Scientist: The target is a DUF721 domain-containing protein from Bacteroidota, possibly a single domain of it: MQKKNSQPISKAMSDFFSANSELKMKLAEYRAVNGWNEVLGEGVSKYTRNVYFRRNILYVQLSSAVLRAELLMNKKGLIDKINEYAESPVVKDIVLR

The starting design is a 68-residue minibinder: SERERRRERRRLDREIVSLSDQMNAVMDQILAEAASARASGARIGRLLRRYLRLDRRSDRAVEAFDAA

What does the site look like?

Colleague: All the structures and binding outcomes here are computed predictions, not assay measurements. The binder lays two helices across the target. On the target's helices, M13, F16, F17, L23, L27 and Y30 form a largely hydrophobic surface, met by binder residues including M27, I30, L31, I44 and L48. Beside it, target K26 forms a salt bridge with binder D55. The target's strands offer a more polar surface, including N50, Y52, R54 and Q61.

Scientist: With the start as our working design, what does S40D do in the binder's loop?

Colleague: It ranks about the same. Neither serine nor aspartate keeps a lasting contact with the target, which probably explains why the added charge matters little. We keep serine.

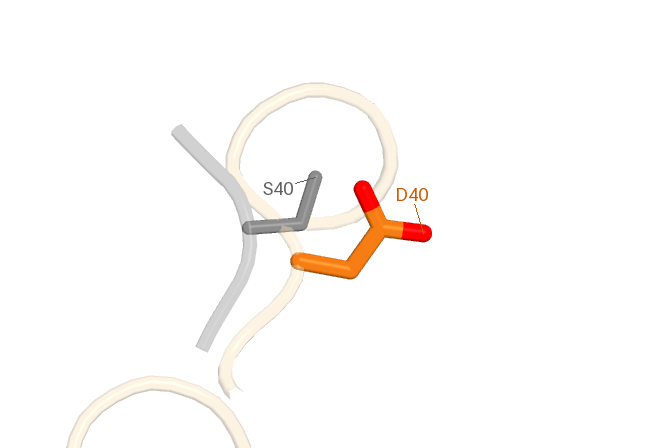
Binder replacement S40D, with the old side chain gray and the new one orange; target residues, blue in the close-ups, are too distant to appear here. In every panel, a dashed line is a polar contact in that particular model; the text follows the consensus of the predictions, so the two can differ.

Scientist: And D13S, in the first helix?

Colleague: The ranking hardly moves, so D13 stays. Both side chains hydrogen-bond to target Q61, suggesting that this contact does not need a negative charge.

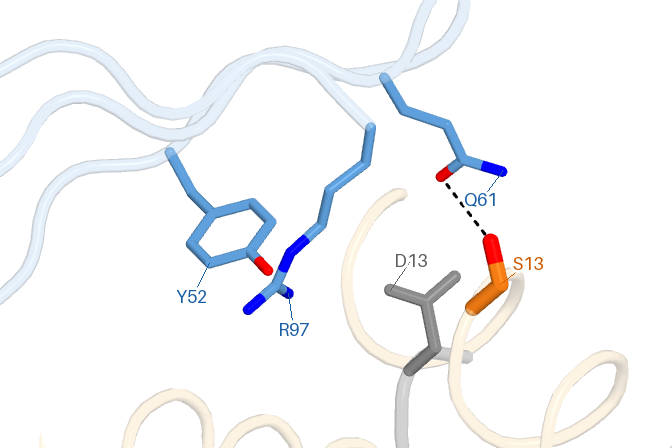
D13S with target Y52, Q61 and R97.

Scientist: How does F65D fare in the second helix?

Colleague: Predicted binding is essentially unchanged. Phenylalanine only grazes target R97, and so does aspartate. Opposite charges can pair, but no salt bridge forms here, and the replacement is not kept.

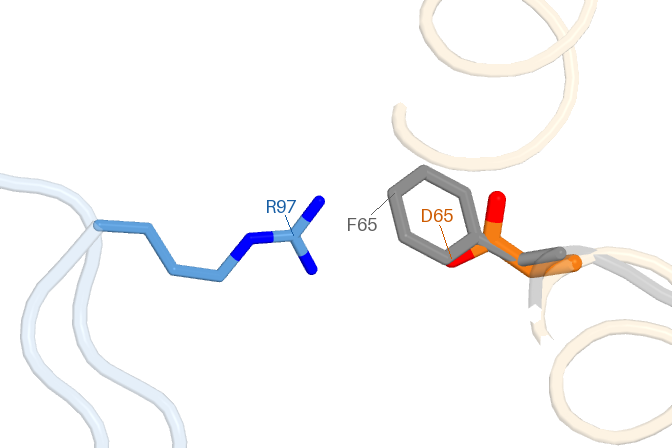
F65D beside target R97.

Scientist: What about M27Y, in the first helix?

Colleague: It ranks far worse. Binder M27 nestles against target K26, L27 and Y30, whereas the tyrosine variant cannot be placed reliably on the target. A plausible reading is that flexible methionine fits a space that cannot take a rigid, bulky ring. Methionine stays.

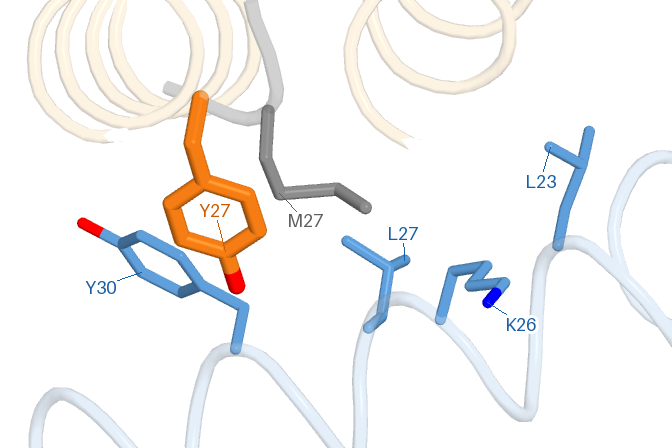
M27Y among target L23, K26, L27 and Y30.

Scientist: The next step is S20M, on the same helix. What happens?

Colleague: The calculation has no real preference. Serine brushes target N50, V51 and Y52 on the strands, while methionine rests against Y52. That added packing is apparently not enough to matter, and the working design is unchanged.

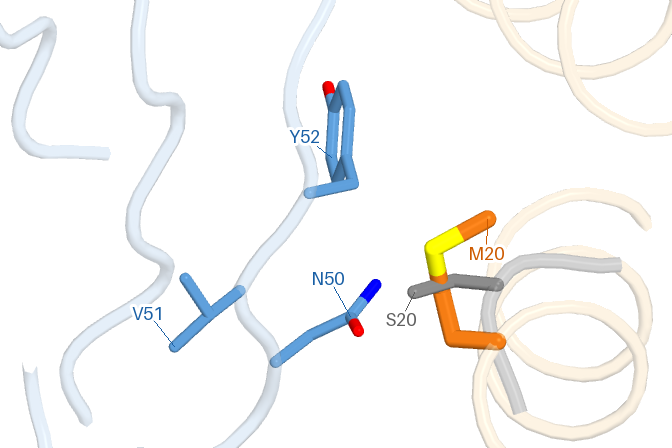
S20M with target N50, V51 and Y52.

Scientist: And D21R/D55L, one replacement in each helix?

Colleague: The pair is strongly disfavored and is dropped. Binder D21 has no persistent target partner, while D55 pairs with target K26. The variant has no trustworthy bound arrangement. Leucine cannot make that salt bridge, which may be the cause, but the new arginine could also contribute.

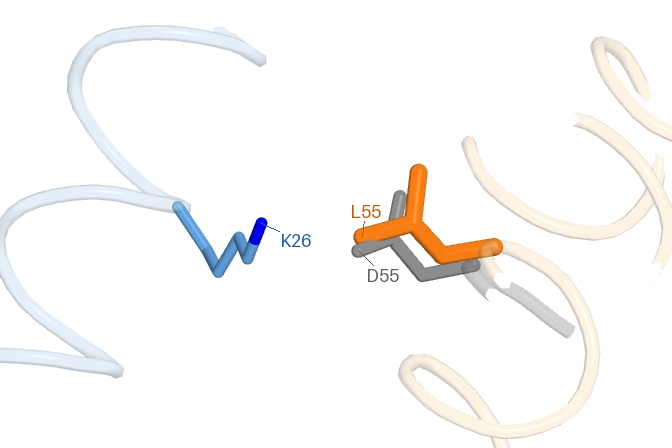
D55L beside target K26.

Scientist: What does I16W do in the first helix?

Colleague: It gives a poorer predicted binder, so isoleucine stays. I16 packs against target Y52, but tryptophan loses that contact and merely skims target N50 and R97. Farther along, binder A34 loses its packing with target M13. The large ring may fit badly enough to shift the helix.

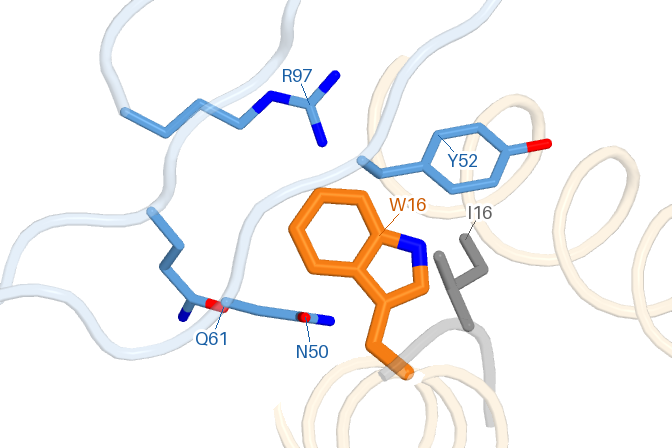
I16W with target N50, Y52, Q61 and R97.

Scientist: How about V62L, in the second helix?

Colleague: It ranks level with the working design and is not adopted. Leucine lies against target Y52 and R54 just as valine does, so the extra carbon seems to add little. Binder A34 again loses target M13, which suggests that this loss alone does not explain the tryptophan result.

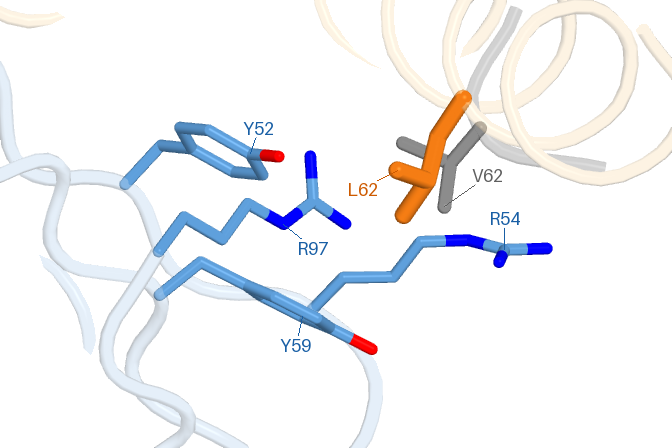
V62L with target Y52, R54, Y59 and R97.

Scientist: And E33M/V62N?

Colleague: The modelled interface is about as good as before. Binder position 33, in the first helix, has no steady partner either way. N62 keeps the packing with target Y52, gives up R54 and hydrogen-bonds to N50. Binder F65 gains contact with target Q61, while binder I16, V17 and M27 lose their packing with target Y52, N50 and K26, respectively. Gains and losses may cancel, and neither replacement is kept.

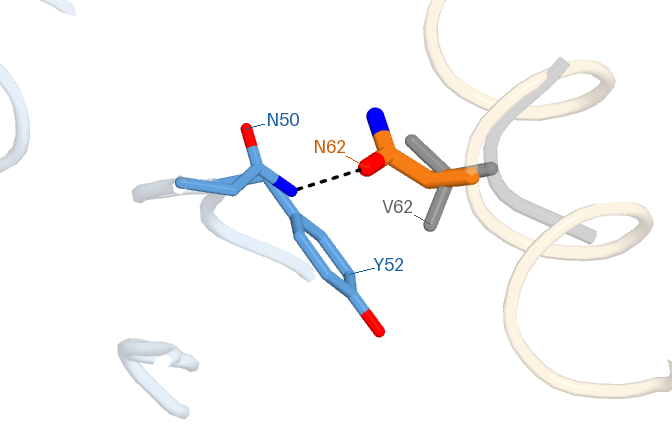
V62N with target N50 and Y52, the old binder overlaid on the new pose.

Scientist: What comes of L31N, in the first helix?

Colleague: The variant is expected to be a much weaker binder. Leucine sits against target L27 and Y30, which asparagine scarcely reaches. Binder N24 also loses target Y30, although binder I44 gains target F17. A small polar amide is probably poor cover for this hydrophobic patch, and leucine remains.

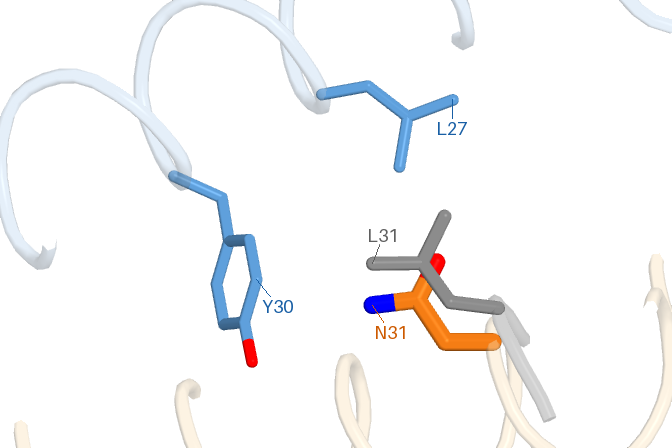
L31N beside target L27 and Y30.

Scientist: What happens with S20Q?

Colleague: It ranks far better and becomes the working design. Where serine only brushes the strands, glutamine packs against both Y52 on a target strand and V33 on a target helix. Methionine also reaches Y52 without benefit, so length alone is an unlikely explanation. The contact with V33, or a polar tip suited to the strand's edge, may make the difference.

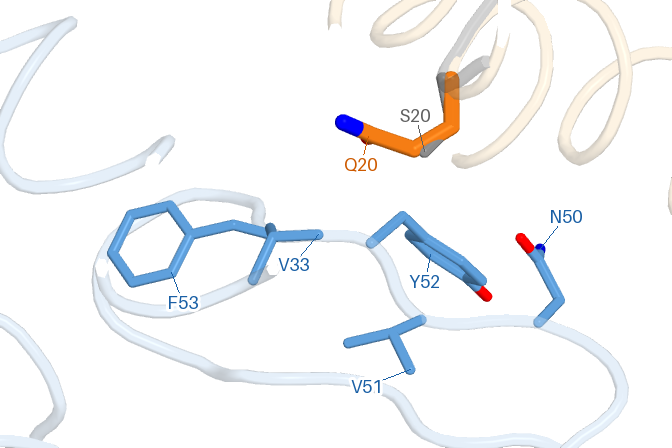
S20Q with target V33, N50, V51, Y52 and F53.

Scientist: With Q20 carried forward, how does L31R fare?

Colleague: The modelled interface deteriorates. In the working design, leucine contacts target F17, L27 and Y30. Arginine retains L27 and Y30 and adds a hydrogen bond to Y30, but loses F17. Taken with the asparagine result, this suggests that nonpolar coverage is worth more here than a polar group. We keep leucine.

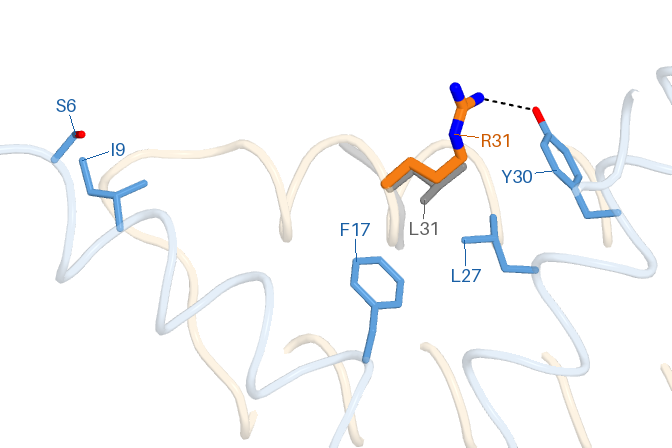
L31R with target S6, I9, F17, L27 and Y30.

Scientist: And D13H?

Colleague: The calculation favors it, so it joins the working design. By now aspartate only grazes target Q61, and histidine lightly touches target N50, Y52, Q61 and R97. Binder Q20 gains a hydrogen bond to the backbone of target F53, while binder V62 loses target Y52 and binder D66 loses a salt bridge to target R97. Histidine's own faint contacts do not explain the gain, which may come indirectly from how Q20 is seated.

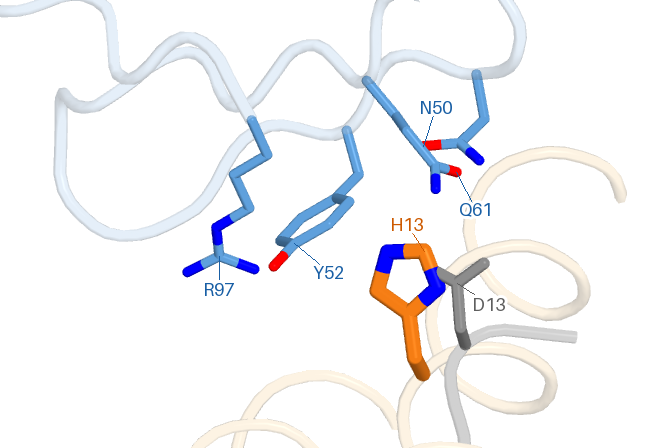
D13H with target N50, Y52, Q61 and R97.

Scientist: What about D55E/V62G, both in the second helix?

Colleague: Together they make a better predicted binder, and both are carried forward. Glutamate preserves the salt bridge to target K26 and also packs against it, though like aspartate it lies near the negative charge of target E29. Glycine gives up most of valine's contact with target R54, and binder M27 loses its packing with target L23. The longer acid may suit the lysine better, but this step cannot assign credit to either replacement.

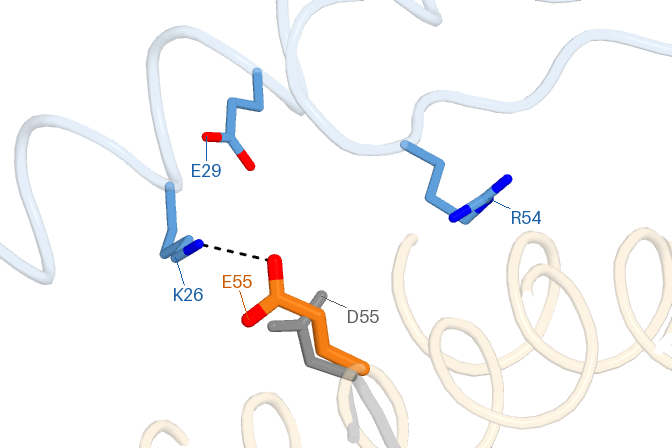
D55E with target K26, E29 and R54.

Scientist: How does G62E/D66Y do, near the end of that helix?

Colleague: It ranks worse, and the working design stands. Glutamate restores packing with target R54, but tyrosine trades binder D66's salt bridge with that arginine for a hydrogen bond to target R97. Binder F65 also stops packing against R97. Those losses may outweigh the new contacts, though the two replacements cannot be judged separately.

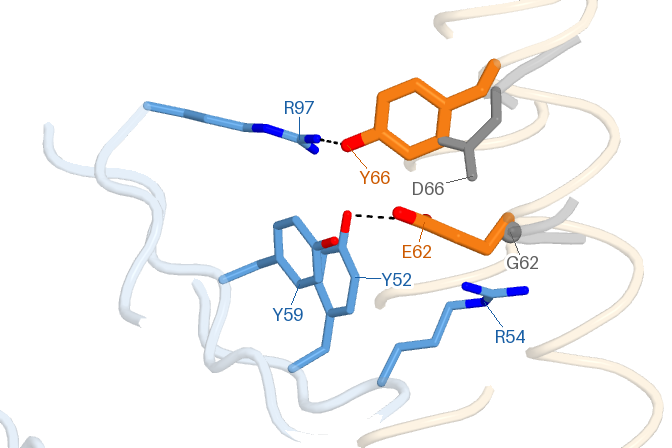
G62E/D66Y with target Y52, R54, Y59 and R97.

Scientist: And M27E/A39S, in the first helix and the loop?

Colleague: Predicted binding is far weaker, so neither is kept. Binder M27 lies against target K26, L27 and Y30, whereas A39 has no lasting target contact in the working design. The variant cannot be positioned with confidence. Putting a charge into a largely hydrophobic contact is the likelier problem, even with a lysine nearby, but the serine's effect is not separated out.

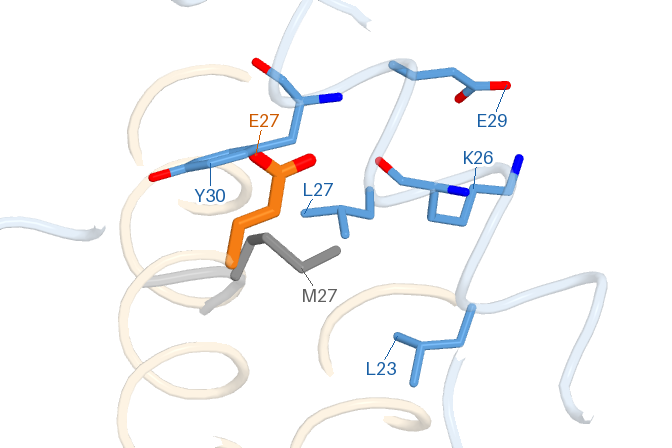
M27E with target L23, K26, L27, E29 and Y30, the variant overlaid on the earlier design's pose.

Scientist: Which design ranks best overall?

Colleague: The one carrying D13H/S20Q/D55E/V62G, which ranks far above the start and has a confidently predicted interface: SERERRRERRRLHREIVSLQDQMNAVMDQILAEAASARASGARIGRLLRRYLRLERRSDRAGEAFDAA

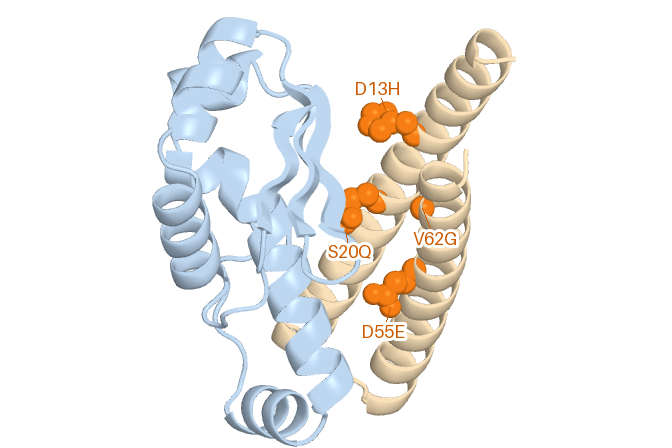
The whole final complex, with the target pale blue, the binder pale orange and side chains that differ from the start as orange spheres.

Scientist: So what does this target want from a binder?

Colleague: The predictions favor nonpolar cover for the target's helices, with flexible methionine at binder position 27 and leucine at 31, supported by binder I30, A34, I44 and L48. Around that core, binder N24 and D28 meet target Y30, while binder Y51, L52 and an acid at 55 engage target K26.

On the strands, they favor binder I16 against target Y52, histidine at binder position 13, and especially glutamine at 20, which spans target V33 and Y52 and hydrogen-bonds to the F53 backbone. Binder E63 and D66 pair with target R55 and R54, and binder F65 rests on target R97. Binder position 62 tolerates several side chains, with glycine favored in combination with E55.

The predictions argue against bulky rings at binder positions 16 and 27, and against polar or charged residues at 31. Less certainly, because the evidence comes from paired replacements, they also disfavor a negative charge at 27 and removing the acids at 55 and 66.